# Antibody replacements against an invasin domain 3-containing protein

The target is the invasin domain 3-containing protein of Escherichia albertii.

Target sequence: MSLNSAITLDRTEYAAGELITVTVTLRDAQGNAVPDGAALLSGSSVTVEGADGPSGSWTGTDGTYTATWRAKTAGDDYHATLKL

Starting Fv, numbered sequentially along each chain: VH: EVQLVESGGGLVQPGGSLRLSCAASGFTLSKYKMSWVRQAPGKGPEWVANIGIFGGTTHYVDSVKGRFTISRDNAKNSLYLQMNSLRAEDTAVYYCARNSESGFGFDYWGQGTLVTVSS VL: DIQMTQSPSSLSASVGDRVTVTCRASEFVDNRFNWYQQKPGKAPKVLIYAAILRQSGVPSRFSGSGSGTDFTLTISSLQPEDFATYYCQQDMRRRFTFGQGTKLEIK

Folding the sequences together gives this model.
């Protein structure tokens, strides 16, 4: 895949039941934003181990897209993984 | 303006103890995971320990487990590192560092405090 | 555990040059990867996080690329203030490790 991507969370720790906001940044090989990324992300595997979600659709524009998960337990080692 | 100021470094004999302090200003310490990162002369940085936002959850690099204790006093906006049973290989500049909100890297660092462990 | 090997260990370059530094992780770190700049007598300063994202305030001449195990920092047009040591760092899980550094010197 020629896409450059990053996936980040909004916090370093979560309480049980707290929302986790996942942000995906999508860029092409030239560094330009991928404009229809919400559709691409809806057809992909994004997982957050230990959390339930996504709770709704990916939203965003111009290469930056978000969706939410819910932490099952309190923790400081949540990670999101993107497979396109 | 975010600032982190370390203190408490110095010269100590092997087997001795030191307590490092880090005074934070310009942000609410209790909202951030915090770390100590050290750098031996001529070497790259080495993460030493962190302390979480909730419950005082702590993690340490293997070489310091059982000897070092990270703690925080949120009322004083301060972070601490108690260092016991010091060894020559603990000689380094010790930085107080804020873990980024994004969960990646250390976005603010103090000036560092030098710890020298030698006879 | 996860070893970070930077290449080259040092290099000389002139103002205006395009400079590339690489870093290889001994295990898969996905995009849990950051670049730092350190000037003599100063603490490291994060430049790039999550492999490709510039920290706020970092000039656009700095860019990061890669994922998995192979990562690159590029400075598109070297400025006098860019002569420093650069470190890569992985933050997969809680075992944060840094590379040995790449010293960028003036030619």

Every structure and every effect on binding here comes from computation, not experiment.

## Across the CDR loops

The first design combines heavy p.Ser102Leu with light p.Asn31Leu, p.Asp91Ser and p.Arg94Tyr. Light Arg94 forms a salt bridge with target Asp76; the other old residues touch little or nothing. Against the starting Fv, the set lowers predicted affinity. No reliable pose emerges. Tyrosine cannot keep the salt bridge, but no single replacement can be blamed.

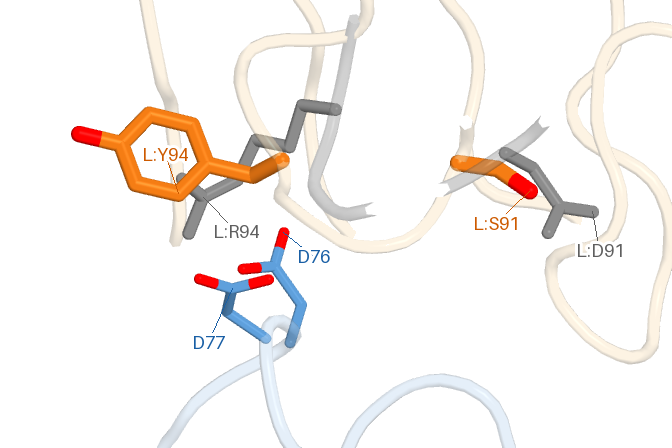
Light p.Arg94Tyr and p.Asp91Ser near target Asp76 and Asp77, with old side chains gray, new ones orange and target residues blue. The close-ups each come from a single predicted structure, whose polar contacts are dashed; the text counts only contacts that most of the models share.

Next come heavy p.Gly52Ser and p.Ile53Pro with light p.Asp30Asn and p.Leu53Met. Heavy Ile53 packs against target Glu13 and hydrogen-bonds to it through its backbone, while light Leu53 rests on target Ala6 and Thr25. This variant reduces modelled binding, and its placement is uncertain. Proline lacks a backbone NH, which may cost the Glu13 bond.

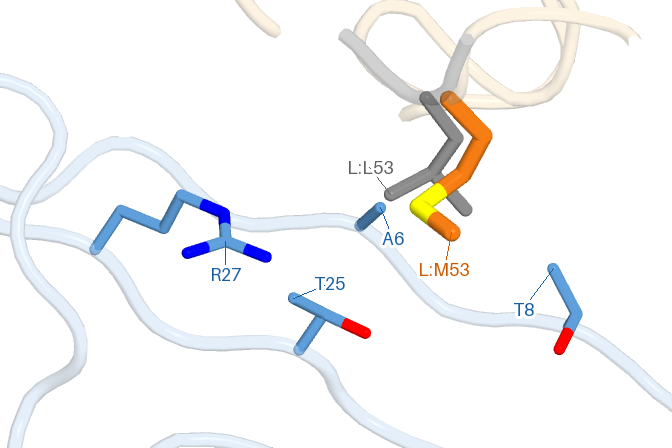
Light p.Leu53Met beside target Ala6, Thr8, Thr25 and Arg27.

Another design joins heavy p.Gly52Asn, p.Glu101Pro and p.Phe104Arg with light p.Asp30Glu. Of the old residues, only heavy Phe104 makes substantial contact, against target Thr8. The computed call is improved binding, and all four carry forward as the incumbent. Heavy Asn52 hydrogen-bonds to target Glu13 and packs against Glu13 and Asp76, and heavy Lys33 gains packing on Asp76. These gains may outweigh the lost packing of heavy Phe104 and Phe54 and the lost light Arg94 salt bridge, though credit cannot be divided.

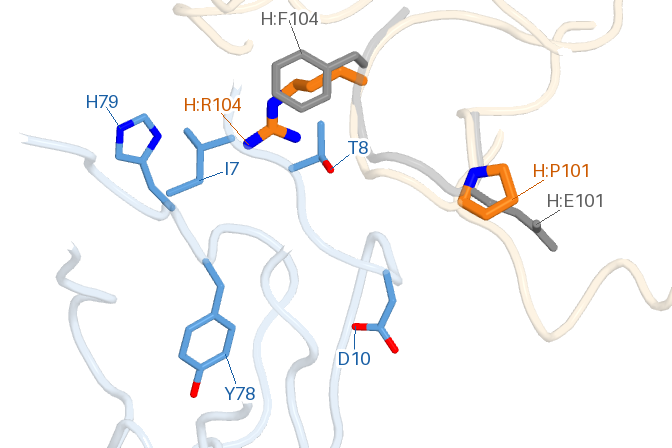
Heavy p.Glu101Pro and p.Phe104Arg near target Ile7, Thr8, Asp10, Tyr78 and His79.

## Light CDR2 and the heavy-chain loops

Light p.Leu53Phe replaces the leucine lying against target Ala6 and Thr25. The model expects binding to fall sharply. It finds no convincing pose, perhaps because a rigid ring fits poorly against this strand surface.

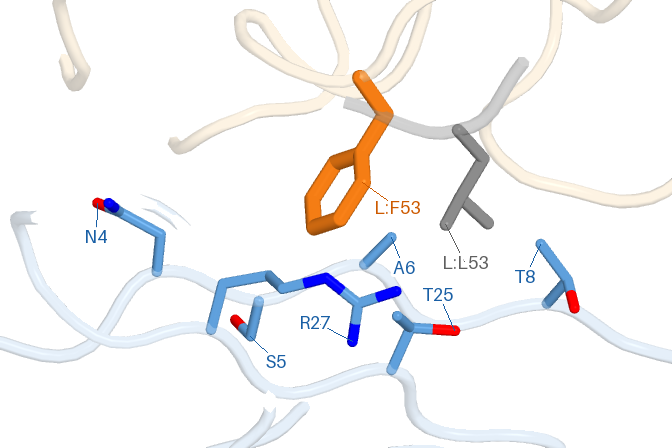
Light p.Leu53Phe among target Asn4, Ser5, Ala6, Thr8, Thr25 and Arg27.

Light p.Ala50Met lengthens a residue that grazes target Ala6 and Thr8. Grafting it onto the incumbent greatly loosens the predicted grip. Methionine packs against target Ala6, Ile7 and Thr8, but light Ile52 loses its backbone hydrogen bond to target Arg27. The added bulk probably pushes the loop out of position.

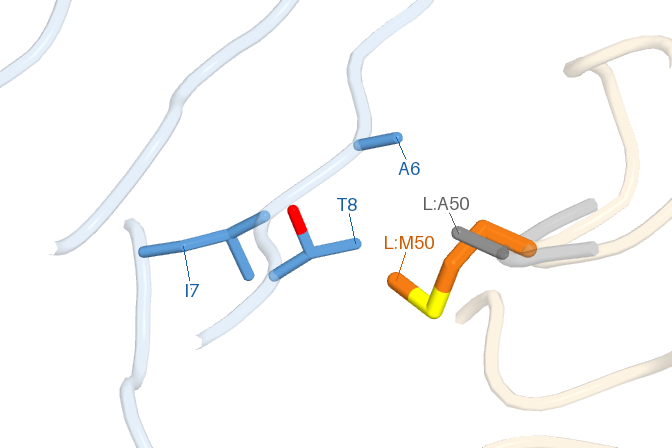
Light p.Ala50Met beside target Ala6, Ile7 and Thr8.

Heavy p.Phe54Asp, p.Ser100Asp and p.Pro101Tyr arrive with light p.Glu30Lys. The old heavy residues skim target Leu9 through Glu13, and light Glu30 has no stable contact. Together they lower predicted affinity far below the incumbent's. The pose is unresolved, but the new aspartates may be repelled by target Asp10 and Glu13.

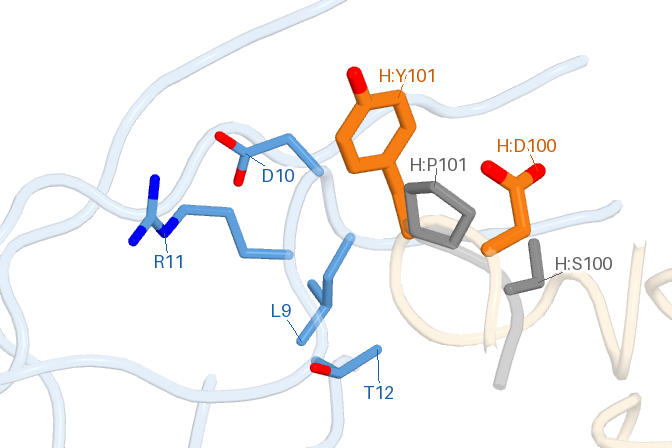
Heavy p.Pro101Tyr and p.Ser100Asp near target Leu9, Asp10, Arg11 and Thr12.

Heavy p.Ile53Tyr puts a ring where isoleucine meets target Glu13. Its effect on modelled binding is a reduction. Tyrosine keeps the Glu13 contacts, packs against target Arg11 and adds hydrogen bonds to Thr12 and the Glu13 backbone. However, heavy Lys33 and Asn52 lose contacts with target Asp76, which seem to matter more.

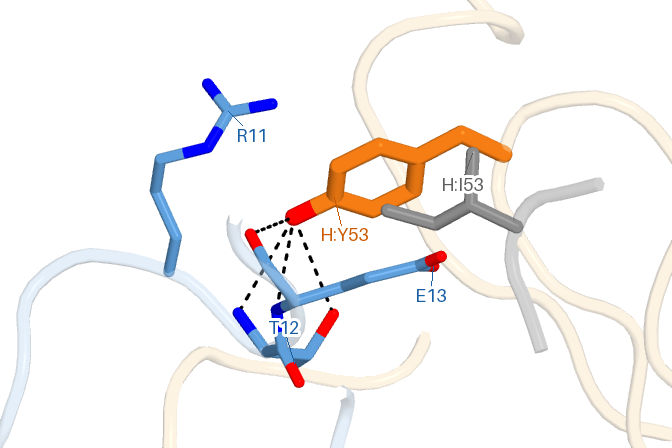
Heavy p.Ile53Tyr beside target Arg11, Thr12 and Glu13.

## The light chain along the target's strands

Light p.Arg32Thr and p.Met92Tyr both face target His79: the arginine packs and hydrogen-bonds there, while the methionine only brushes it. The predicted call is stronger binding, and the pair joins the incumbent. Light Thr32 recedes as light Tyr92 and Arg93 pack against His79, and light Arg94 reaches target Asp77. Shortening one side chain plausibly makes room for the other's ring.

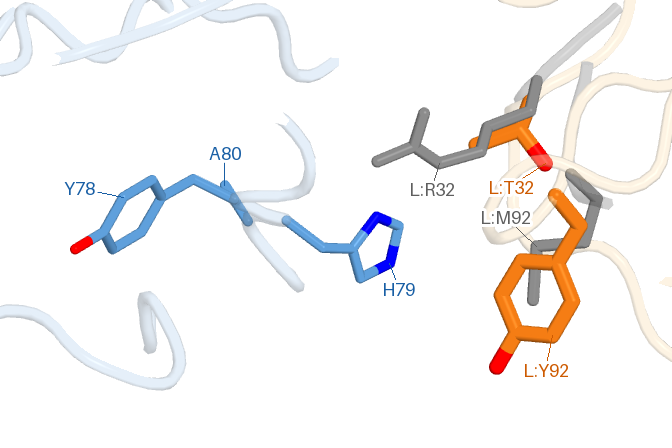
Light p.Arg32Thr and p.Met92Tyr near target Tyr78, His79 and Ala80.

Heavy p.Phe54His is paired with light p.Ile52Gln. The phenylalanine grazes target Glu13; the isoleucine covers target Asn4, Ser5 and Ala6, with a backbone hydrogen bond to Arg27. Binding is expected to fall steeply. No dependable pose results. Losing the isoleucine's nonpolar packing is a plausible cause, though it is not isolated.

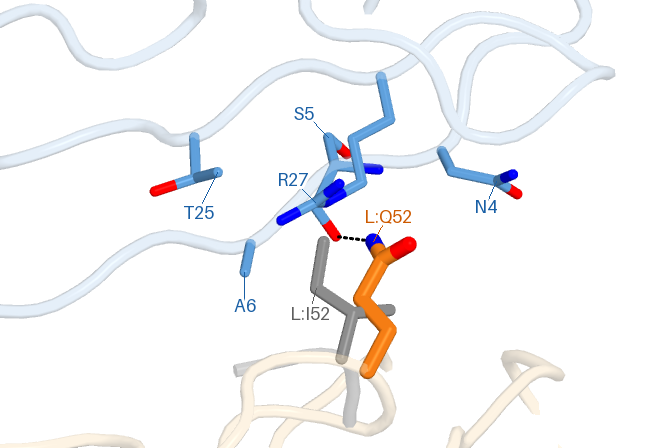
Light p.Ile52Gln among target Asn4, Ser5, Ala6, Thr25 and Arg27.

Light p.Asn31Phe replaces a residue hydrogen-bonded to the backbone of target Ser5. This loosens the incumbent's modelled grip. The ring packs against target Ala6 and Ile7, and light Glu30 meets target Thr81, but light Arg93 leaves target His79. Bulk here may shift the neighbouring loop.

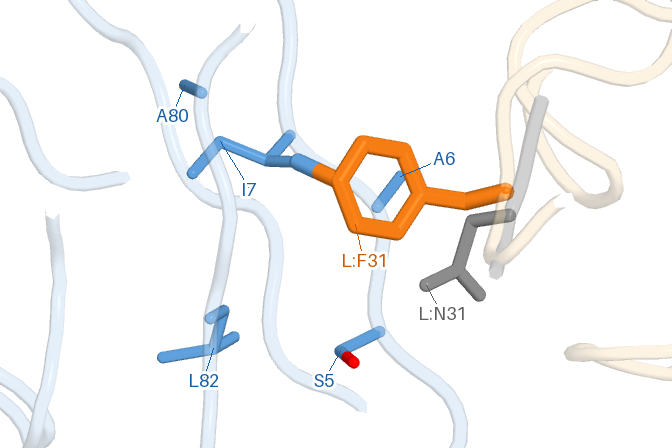
Light p.Asn31Phe near target Ser5, Ala6, Ile7, Ala80 and Leu82.

Light p.Tyr49Trp and p.Ile52Thr alter a framework tyrosine skimming target Thr8 and the isoleucine covering target Asn4 through Ala6. Relative to the incumbent, predicted affinity drops heavily. With no trustworthy pose, either crowding by tryptophan or weaker packing by threonine could be responsible.

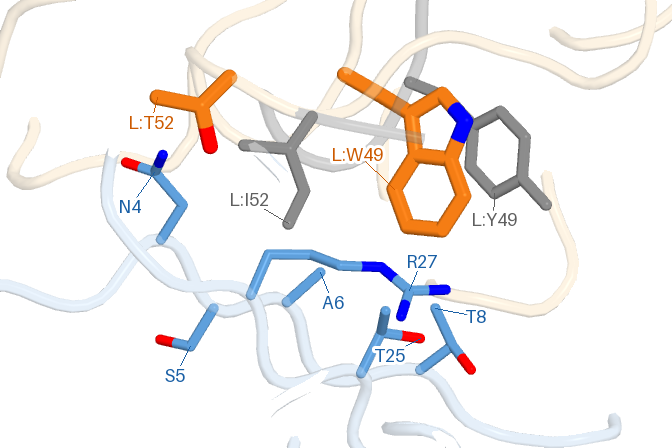
Light p.Ile52Thr and p.Tyr49Trp near target Asn4, Ser5, Ala6, Thr8, Thr25 and Arg27.

Light p.Tyr92Gln removes the ring resting on target His79. The variant reduces computed binding. Glutamine hardly reaches His79, and light Glu30 loses its hydrogen bond there, despite extra packing by light Ala50 and Ile52 elsewhere. This supports a real contribution from the aromatic ring.

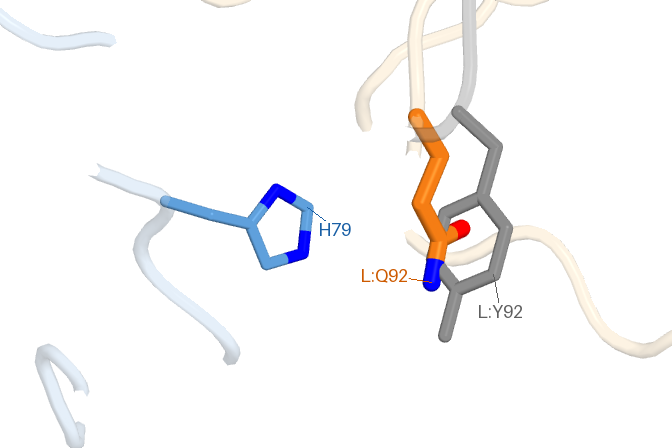
Light p.Tyr92Gln beside target His79.

## Heavy CDR3 and the flanking loops

Heavy p.Arg104Gln neutralizes a residue in slight contact with target Thr8 and His79. The predicted call is essentially unchanged, and the incumbent stays. Glutamine also grazes Thr8, while the light chain gains some packing. The charge appears dispensable.

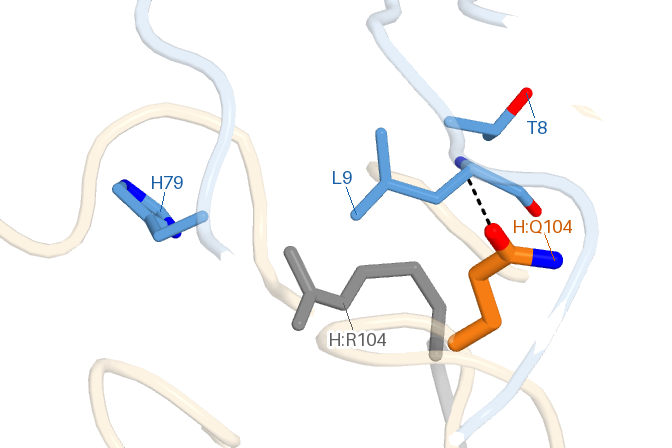
Heavy p.Arg104Gln near target Thr8, Leu9 and His79.

Heavy p.Ser102Leu, now alone, replaces a serine packed against target Thr8. The model expects binding to fall. Leucine makes only glancing contact with target Thr8 and Leu9, and light Asn31 loses its bond to target Ser5. The branched side chain may seat poorly.

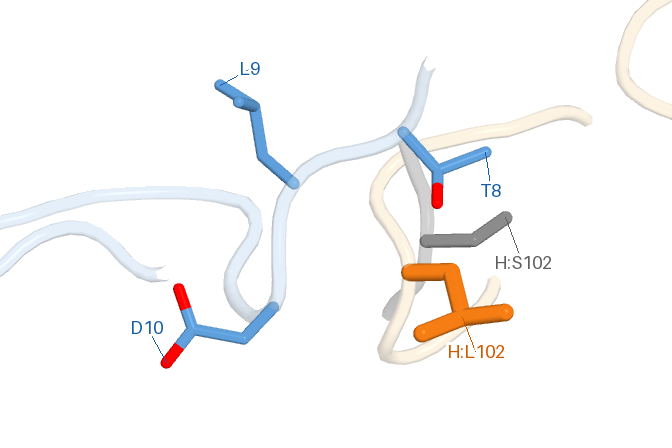
Heavy p.Ser102Leu beside target Thr8, Leu9 and Asp10.

Heavy p.Ser102Met changes the same serine at target Thr8. It leaves the predicted grip about the same and is not kept. Methionine reaches target Ile7, Leu9, His79 and Ala80, and heavy Pro101 packs along target Asp10 through Thr12. Flexibility may let it fit where leucine does not, but why the added contacts bring no gain is unclear.

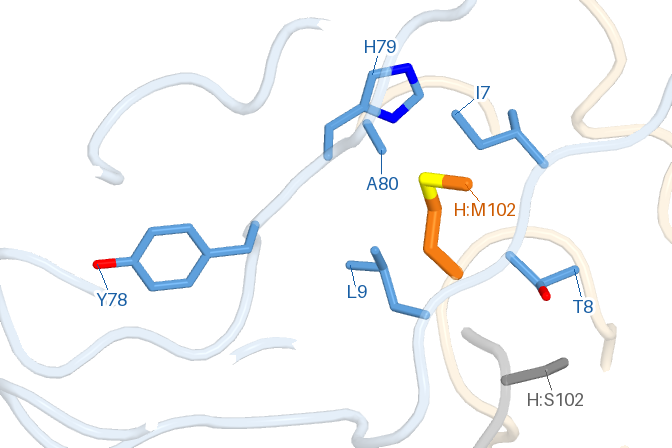
Heavy p.Ser102Met, with the old binder laid onto the new pose, near target Ile7, Thr8, Leu9, Tyr78, His79 and Ala80.

Heavy p.Asn52Arg puts a positive charge where asparagine contacts target Glu13 and Asp76. It lowers predicted affinity against the incumbent. Arginine forms salt bridges with both acids, and heavy Phe54 gains contacts at target Glu13 and Tyr14, yet heavy Lys33 loses its packing and backbone-directed hydrogen bond at Asp76. The arginine probably competes with that lysine.

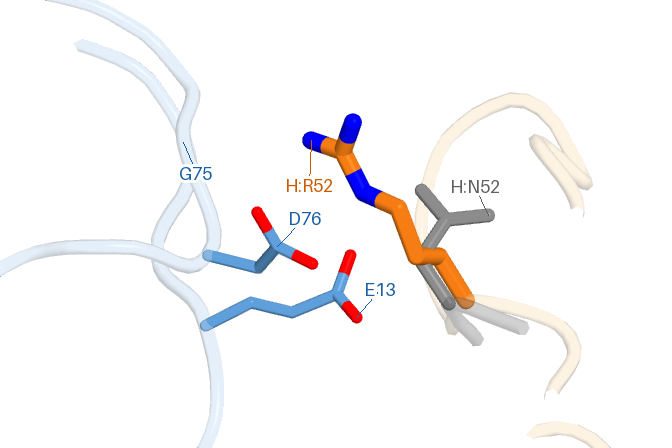
Heavy p.Asn52Arg near target Glu13, Gly75 and Asp76.

Light p.Asn31Thr shortens the residue hydrogen-bonded to the target Ser5 backbone. The variant improves modelled binding and becomes the incumbent. Threonine only brushes target Ser5 through Ile7, but heavy Ser102 gains a main-chain hydrogen bond with target Leu9, and light Ile52 packs against target Arg27. A compact residue may let the surrounding loops settle closer.

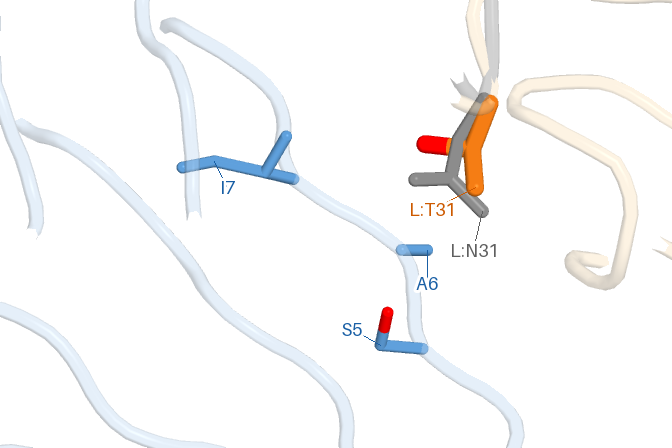
Light p.Asn31Thr beside target Ser5, Ala6 and Ile7.

## The assembled interface

The best design carries heavy p.Gly52Asn, p.Glu101Pro and p.Phe104Arg with light p.Asp30Glu, p.Asn31Thr, p.Arg32Thr and p.Met92Tyr. It is predicted to bind far better than the start, with a confidently modelled interface.

Final sequence: VH: EVQLVESGGGLVQPGGSLRLSCAASGFTLSKYKMSWVRQAPGKGPEWVANINIFGGTTHYVDSVKGRFTISRDNAKNSLYLQMNSLRAEDTAVYYCARNSPSGRGFDYWGQGTLVTVSS VL: DIQMTQSPSSLSASVGDRVTVTCRASEFVETTFNWYQQKPGKAPKVLIYAAILRQSGVPSRFSGSGSGTDFTLTISSLQPEDFATYYCQQDYRRRFTFGQGTKLEIK

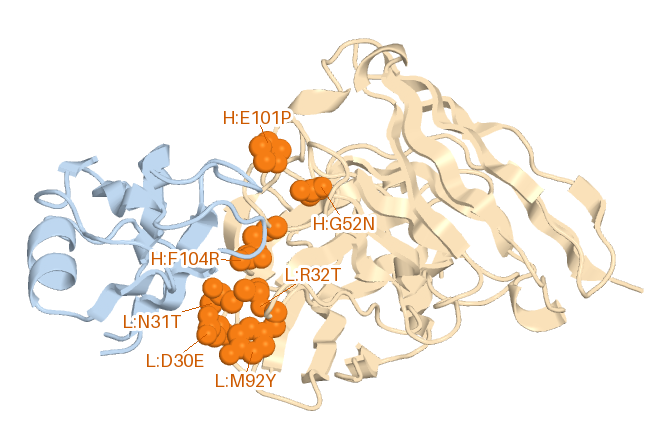
The whole final complex, with the target pale blue, the binder pale orange and side chains that differ from the start as orange spheres.

At target Glu13 and Asp76, the predictions favor heavy Lys33 for its charge, neutral polar Asn52 and aliphatic Ile53. Heavy Pro101 and Ser102 bond main chain to main chain with target Arg11 and Leu9, while heavy position 104 accepts arginine or glutamine.

Along target Asn4 through Thr8, Thr25 and Arg27, they favor small light Ala50 and Thr31 beside aliphatic light Ile52 and Leu53, with light Tyr49 against Thr8. At target His79 they favor aromatic light Tyr92, accompanied by short Thr32 and hydrogen-bonding Glu30. Light Arg93 pairs with target Glu49, and light Arg94 packs against target Asp77.

They disfavor extra bulk at light positions 31, 50 and 53, leucine at heavy 102, and larger heavy CDR2 residues that gain contacts of their own while weakening the hold of heavy Lys33 on target Asp76.